# Antibody replacements against a Comamonadaceae lipoyl domain-containing protein

The target, a lipoyl domain-containing protein from Comamonadaceae: MRRELLVPKLGLTMAEGTLVEWMVKPGDAFRADQSIFVIESEKAATEIPAEADGTLLEITAELGATLAVGTVIGFWDDGAAGAGATAGAPSPPTSAQPPAPA

The starting antibody Fv (chains H: and L:, each numbered sequentially; target residues are unprefixed): VH: EVQLLESGGGLVQPGGSLRLSCAASGFTSKNPTMGWVRQAPGKGLEWVSSIDTFLGEIYYADSVKGRFTISRDNSKNTLYLQMNSLRAEDTAVYYCAKHGLPYMPSDSNYWGQGTLVTVSS VL: DIQMTQSPSSLSASVGDRVTITCRASQYITFFLNWYQQKPGKAPKLLIYSASSLASGVPSRFSGSGSGTDFTLTISSLQPEDFATYYCQQNFDDIWTFGQGTKVEIK

Backbone model:
């Protein structure tokens, strides 16, 4: 299934973090415990591990951006059989078509 | 298949101690975020303690701070809860739980069947 | 700490009814909210994660909505097996705060 990838909360006082590095690129598979990106908070840069095997599908945030906890920074595929897990098949978005620009 | 199995519950007098264990199997990650949630008879779910995989940070509910200690042995895939200075209000079913990481949202969420702790004279 | 307030505490409904349960967080948690179903003598079962995503194997009559501080669980057509207690739970931080629960009874 296609799933969101978000800025984590690293400790109770963190409100935002800076995305400083991707350790995988779109199309790359990764394993559980493998570091996939790096978030810098006020005190340290922290490598963020994957919880499960998966594939990075898309990056939606730029390196160096300072982002609130919970901001979507990309999408990944966990490989679970959902509505027909076929390579290259077009899938409708989870919502209606994007609206025209205002 | 993922399984969590709690053990170590039982009857204990006030002021006594128990150690709960949660044997974990079937996880692909070696350091899942895990914790303990309890439910007193006829009451709701109450978080007790959790251990964070990132910073190794450990958090406790105010009601158990200083009395309970969470720990993990990754070589045995086992989570522990050492409960000291037990009180009647600690009487509950204790669940071991593993939550999916919020930054990689998924339905990777697992609970044991619980172990009963009864603190009574 | 983040407080979670559920409403109502209990309700009675008939098979086929639409049931709505609300949950309010004391601070902004984006969409880091789970919904659980718990039947007597059993561990909680995940229904909804990330406010609106349906967990594997959960019937499509269950849905979640909301973000920020106000969240809703909806059962579109109540079935006899939906008699249970429902809990919301924030996972914005590693203090897994639960709502007090909503007991759903079938008339």
């Amino acid at each position: 299934m296609r799933r969101e990838l978000l800025v984590p909360k690293l400790g109770l006082t963190m409100a935002e973090g800076t995305l400083v590095e991707w350790m995988v690129k779109p199309g790359d598979a990764f394993r559980a415990d493998q570091s996939i990106f790096v978030i810098e908070s006020e005190k340290a840069a922290t490598e963020i591990p994957a919880e499960a095997d998966g594939t990075l599908l898309e990056i939606t945030a730029e390196l160096g951006a300072t982002l609130a906890v919970g901001t979507v920074i990309g999408f990944w595929d966990d490989g679970a059989a959902g509505a027909g897990a076929t390579a290259g098949a077009p899938s409708p978005p989870t919502s209606a078509q994007p609206p025209a620009p205002a | 298949e993922v399984q969590l199995l709690e053990s170590g519950g039982g009857l204990v007098q006030p002021g006594g101690s128990l150690r709960l264990s949660c044997a974990a199997s079937g996880f692909t990650s070696k350091n899942p975020t895990m914790g303990w949630v309890r439910q007193a008879p006829g009451k709701g779910l109450e978080w007790v303690s959790s251990i964070d995989t990132f910073l190794g940070e450990i958090y406790y509910a105010d009601s158990v701070k200083g009395r309970f200690t969470i720990s993990r042995d990754n070589s045995k895939n086992t989570l522990y809860l050492q409960m000291n200075s037990l009180r009647a209000e600690d009487t509950a079913v204790y669940y071991c739980a593993k939550h999916g990481l919020p930054y990689m949202p998924s339905d990777s969420n697992y609970w044991g069947q619980g172990t009963l702790v009864t603190v009574s004279s | 700490d983040i407080q979670m307030t559920q409403s109502p505490s209990s309700l009675s409904a008939s098979v086929g009814d639409r049931v709505t349960i609300t949950c309010r967080a004391s601070q902004y948690i984006t969409f880091f909210l789970n919904w659980y179903q718990q039947k007597p003598g059993k561990a909680p079962k995940l229904l909804i994660y990330s406010a609106s995503s349906l967990a594997s194997g959960v019937p499509s009559r269950f849905s979640g909505s909301g973000s920020g501080t106000d969240f809703t669980l909806t059962i579109s057509s109540l079935q006899p097996e939906d008699f249970a207690t429902y809990y919301c739970q924030q996972n914005f931080d590693d203090i897994w705060t639960f709502g007090q629960g909503t007991k759903v009874e079938i008339k």

Every verdict on binding is a prediction drawn from a modelled structure, and neither is measured.

## 1. H:S29H/K30N

Problem: H:S29 and the backbone of H:K30 hydrogen-bond to target D33. How do histidine and asparagine compare?

Solution: The mutant is predicted to bind worse than the starting design, which remains the incumbent. Both bonds persist, and H:H29 adds packing against A32, D33 and E51 and a bond to the E51 backbone, so the contacts leave the decline unexplained.

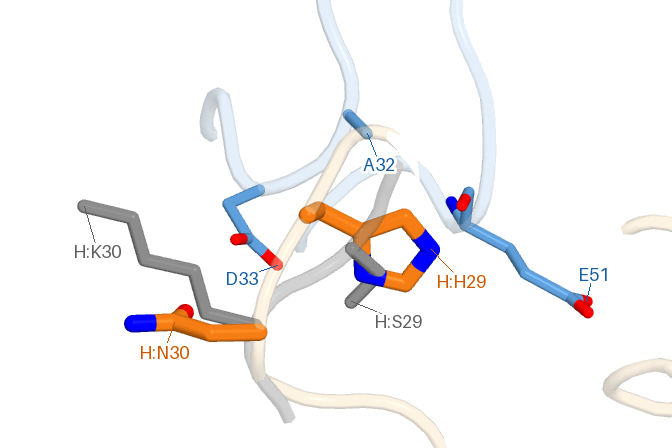
H:S29H/K30N near A32, D33 and E51, with old side chains gray, new ones orange and target residues blue. Here and below, any dashes link polar atoms that lie close in one sampled model; some don't hold up in repeat predictions, and the text doesn't count them.

## 2. H:Y103W/L:D93K

Problem: In CDR-H3, H:Y103 lies against target L6, P8 and I48 and bonds to the L6 and P49 backbones. L:D93 rests on K9 and L12. What do tryptophan and lysine do?

Solution: The pair ranks lower. Tryptophan keeps both bonds but trades packing on L6 for P49, lysine only grazes K9 and L12, and L:I95 loses L12. Either replacement could be responsible.

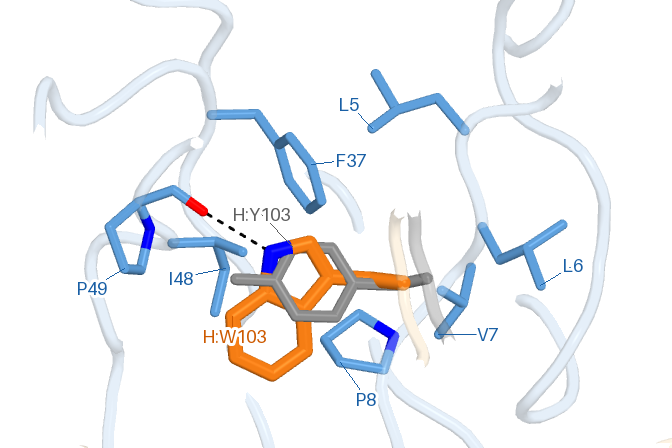
H:Y103W beside target L6, P8, I48 and P49.

## 3. H:Y59D

Problem: H:Y59 in CDR-H2 leans on target L12. What if it becomes aspartate?

Solution: Predicted binding is about unchanged, and the incumbent stays. The pose shifts, aspartate finds no lasting partner and L:I95 leaves L12, suggesting that these L12 contacts contribute little.

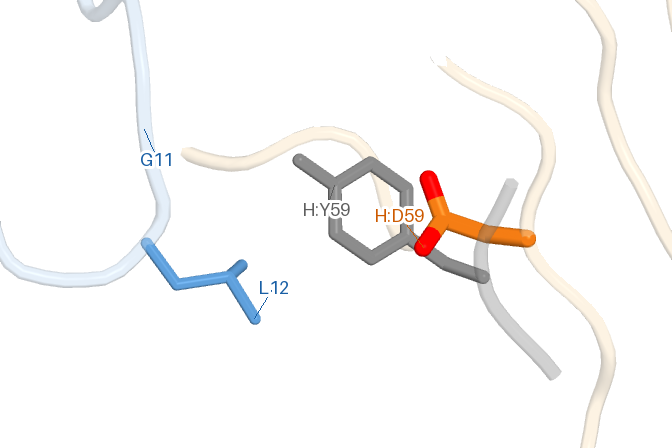
H:Y59D near target G11 and L12.

## 4. H:F54L/P102D

Problem: H:F54 in CDR-H2 covers target L10, I48 and P49, while H:P102 in CDR-H3 brushes L6. How do leucine and aspartate fare?

Solution: They are expected to help, and this mutant becomes the incumbent. Leucine meets P8, I48 and P49, and aspartate skims L6, P8 and K9. L:F92 exchanges packing on K9 for a backbone hydrogen bond, while L:F32 loses L6 and G70. Leucine may fit this nonpolar patch better, or removing proline may relax the loop; neither is tested alone.

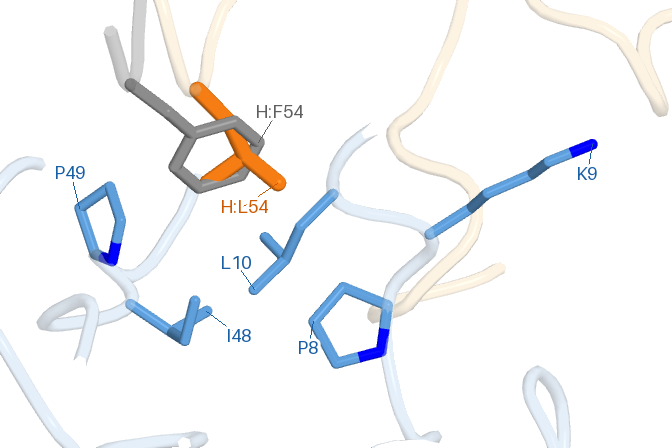
H:F54L beside target P8, L10, I48 and P49.

## 5. H:S29D

Problem: H:S29 in CDR-H1 hydrogen-bonds to target D33. What does aspartate do here?

Solution: Predicted binding is far worse. H:D29 sits against the likewise negative E51, making repulsion the likely cause. The H:S108 bond to E51 and the H:D107 salt bridge to R3 also disappear.

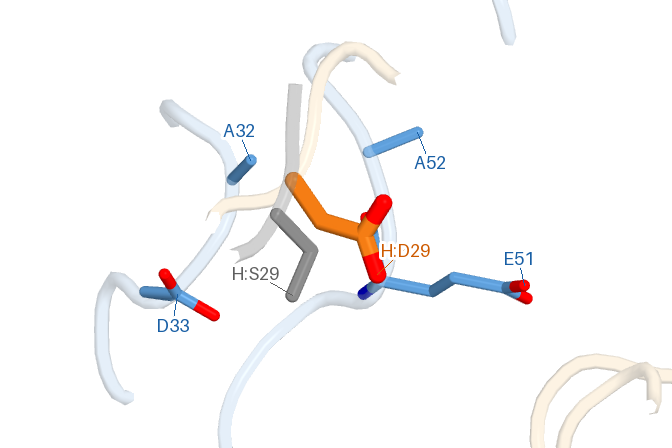
H:S29D near target D33 and E51.

## 6. H:S29V/L:D93K

Problem: H:S29 bonds to target D33, and L:D93 in CDR-L3 now lightly touches K9 and L12. Where do valine and lysine rank?

Solution: Together they rank lower. Lysine contacts L12 and bonds to its backbone, but valine has no steady partner and H:K30 loses its D33 bond. Losing the bonds to D33 may outweigh any gain, though the replacements' effects cannot be separated.

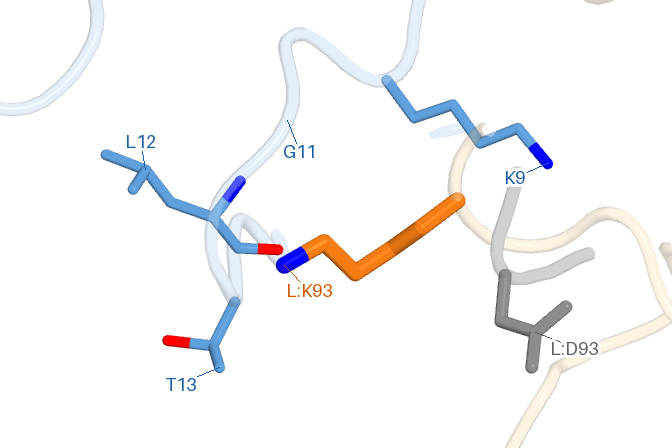
L:D93K near target K9 and L12.

## 7. H:M104W

Problem: H:M104 in CDR-H3 nestles among target L5, F30, I36, A50, E51 and W76. What happens with tryptophan?

Solution: The mutant is predicted to bind far worse. No reliable binding arrangement emerges, so new contacts are unknown. The rigid double ring is plausibly too bulky for this mostly hydrophobic pocket.

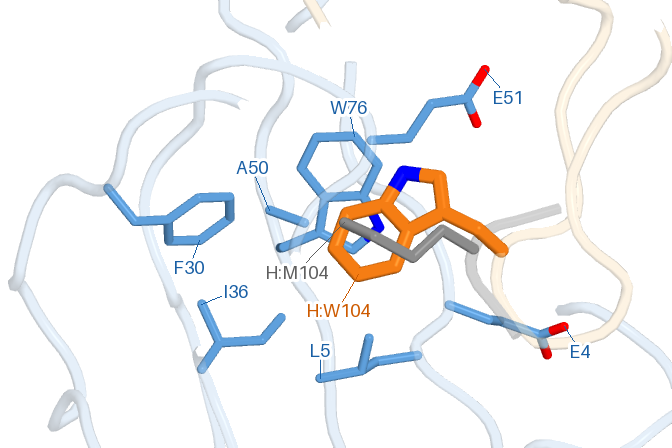
H:M104W laid onto the incumbent's pose, near target L5, F30, I36 and W76.

## 8. H:M104I

Problem: How does isoleucine compare with H:M104 in that same pocket?

Solution: It ranks far lower, and the antibody cannot be placed with confidence. Hydrophobicity alone seems insufficient: a branched side chain may lack methionine's reach and flexibility.

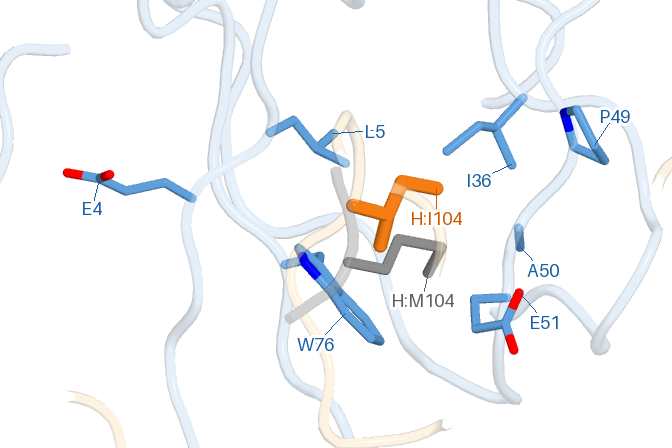
H:M104I near target L5, I36, A50 and W76.

## 9. H:K30R/P32Y

Problem: In CDR-H1, H:K30 bonds through its backbone to target D33, and H:P32 has no lasting target contact. What follows from arginine and tyrosine?

Solution: Predicted to bind better, this mutant takes over as incumbent. Arginine keeps the bond and adds packing and a salt bridge with D33, while tyrosine stays unengaged. The pose shifts, bringing H:N31 to D33 and P49 but breaking the links from H:D107 to R3 and from the L:F92 backbone to K9. Charge pairing may explain the gain, although replacing proline could also reshape the loop.

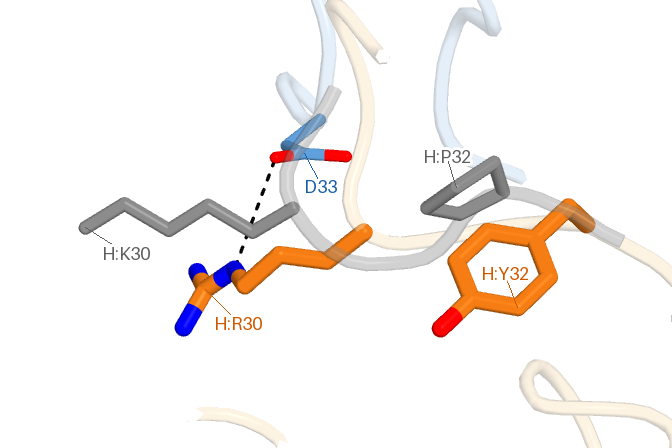
H:K30R/P32Y with target D33.

## 10. H:D107M/S108V

Problem: In CDR-H3, H:D107 now lacks a steady target partner and H:S108 grazes E51. What is the effect of methionine and valine?

Solution: They are expected to hurt greatly, and the modelled placement becomes unreliable. Such sparse original contacts do not explain this; perhaps the polar residues support the loop's shape.

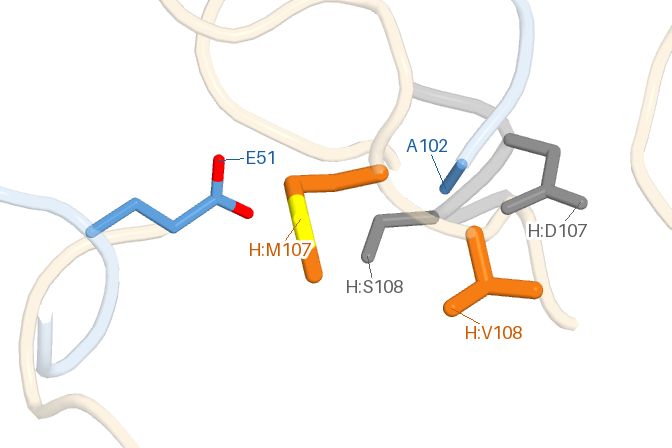
H:D107M/S108V laid onto the incumbent's pose, with target E51 and A102.

## 11. L:T30I

Problem: L:T30 in CDR-L1 just reaches target V69. How does isoleucine fare?

Solution: This mutant ranks higher and becomes the incumbent. Isoleucine brushes V69 and G70. A nonpolar side chain may suit the neighboring valine, but these faint contacts explain little.

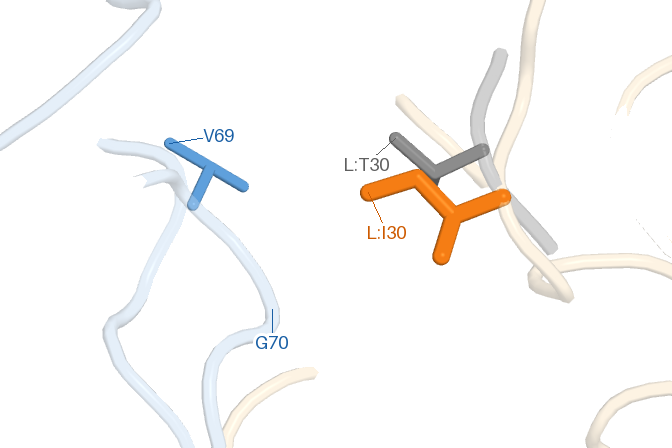
L:T30I near target V69 and G70.

## 12. H:M104S

Problem: H:M104 still contacts target L5, F30, I36, A50, E51 and W76. What does serine change?

Solution: The replacement is expected to hurt severely. In a shifted pose, serine hydrogen-bonds to W76 and, through its backbone, to R3, but the pocket packing is gone. Polar bonds apparently cannot make up for buried nonpolar surface.

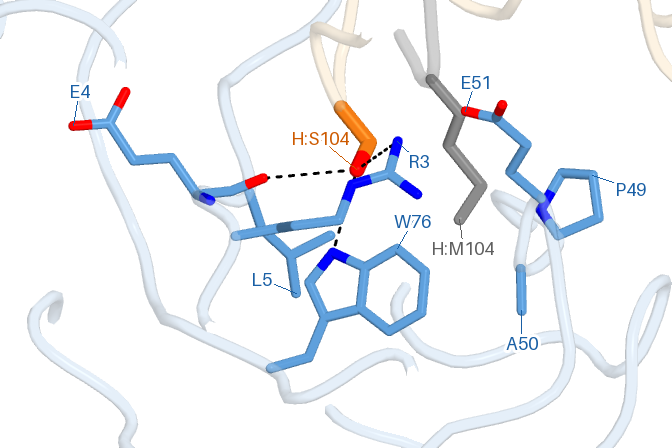
H:M104S near target R3, L5 and W76.

## 13. H:T28W

Problem: H:T28 in CDR-H1 skims target A32, D33 and E51. Where does tryptophan rank?

Solution: It ranks far lower. Tryptophan only grazes A32, and H:R30 loses its packing and salt bridge with D33. The large ring probably disturbs that neighboring interaction.

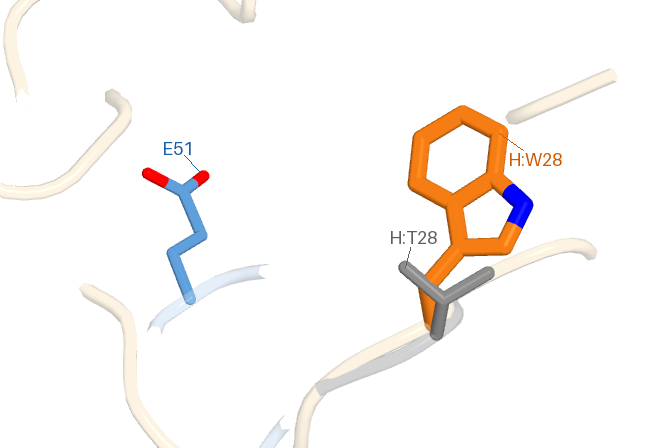
H:T28W with target E51.

## 14. H:L101A/Y103S

Problem: H:L101 touches target E51 and bonds to it through the backbone. H:Y103 spans L6, P8, I48 and P49, bonding to the L6 and P49 backbones. How do alanine and serine compare?

Solution: The mutant is predicted to bind far worse. Alanine preserves both E51 interactions, whereas serine keeps only the L6 backbone bond and P8 contact. H:D102 also loses a bond to the K9 backbone. The missing ring is the likelier cause, though it is not isolated.

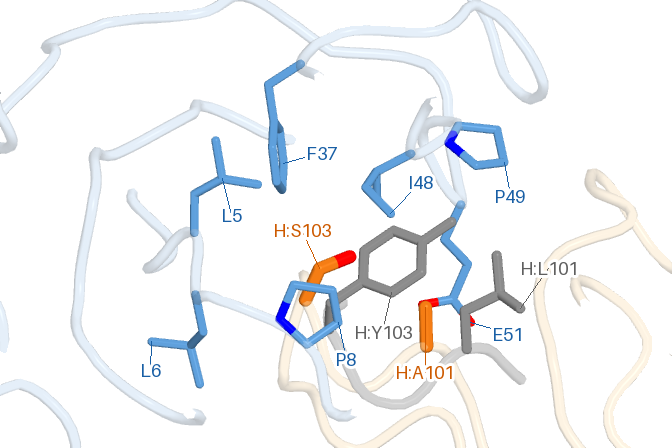
H:L101A/Y103S near target L6, P8, I48, P49 and E51.

## 15. H:E57Q/Y103R

Problem: H:E57 in CDR-H2 forms a salt bridge with target K43, and H:Y103 covers L6, P8, I48 and P49. What do glutamine and arginine do?

Solution: The pair ranks far lower, with no dependable pose. Glutamine removes the charge that pairs with K43, and arginine would bring a charge to a nonpolar patch; either may contribute.

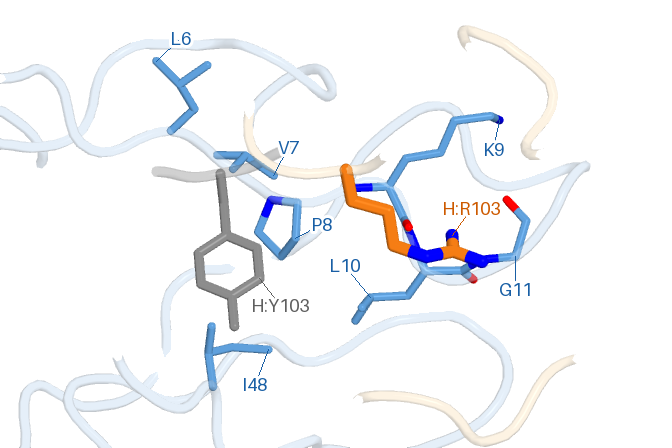
H:Y103R laid onto the incumbent's pose, near target L6, P8 and I48.

## What the predictions favor

The best design is mutant 11, which carries H:K30R/P32Y/F54L/P102D and L:T30I and is predicted to bind far better than the start.

Its sequence: VH: EVQLLESGGGLVQPGGSLRLSCAASGFTSRNYTMGWVRQAPGKGLEWVSSIDTLLGEIYYADSVKGRFTISRDNSKNTLYLQMNSLRAEDTAVYYCAKHGLDYMPSDSNYWGQGTLVTVSS VL: DIQMTQSPSSLSASVGDRVTITCRASQYIIFFLNWYQQKPGKAPKLLIYSASSLASGVPSRFSGSGSGTDFTLTISSLQPEDFATYYCQQNFDDIWTFGQGTKVEIK

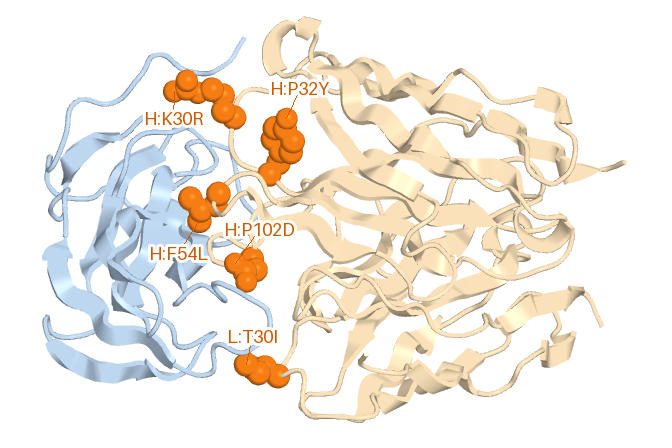
The final complex, with the target pale blue, the binder pale orange and side chains changed from the start as orange spheres.

The predictions favor an interface centered on CDR-H3. H:M104 supplies a flexible, unbranched hydrophobic chain for the pocket around target L5, F30, I36 and W76. H:Y103 combines aromatic packing with bonds to the target backbone, although its replacements are all tested in pairs.

Beside acidic D33 and E51, they favor small, polar H:S29 and positive H:R30, the latter together with H:Y32. Nonpolar H:L54 near P49, accompanied by H:D102, and L:I30 near V69 complete the preferred set, while the ring of H:Y59 appears dispensable.

They argue against bulky, branched or small polar replacements for H:M104, negative charge in place of H:S29, and a large ring in place of H:T28. On the less certain evidence of paired replacements, they also favor keeping H:E57 acidic and H:D107 and H:S108 polar.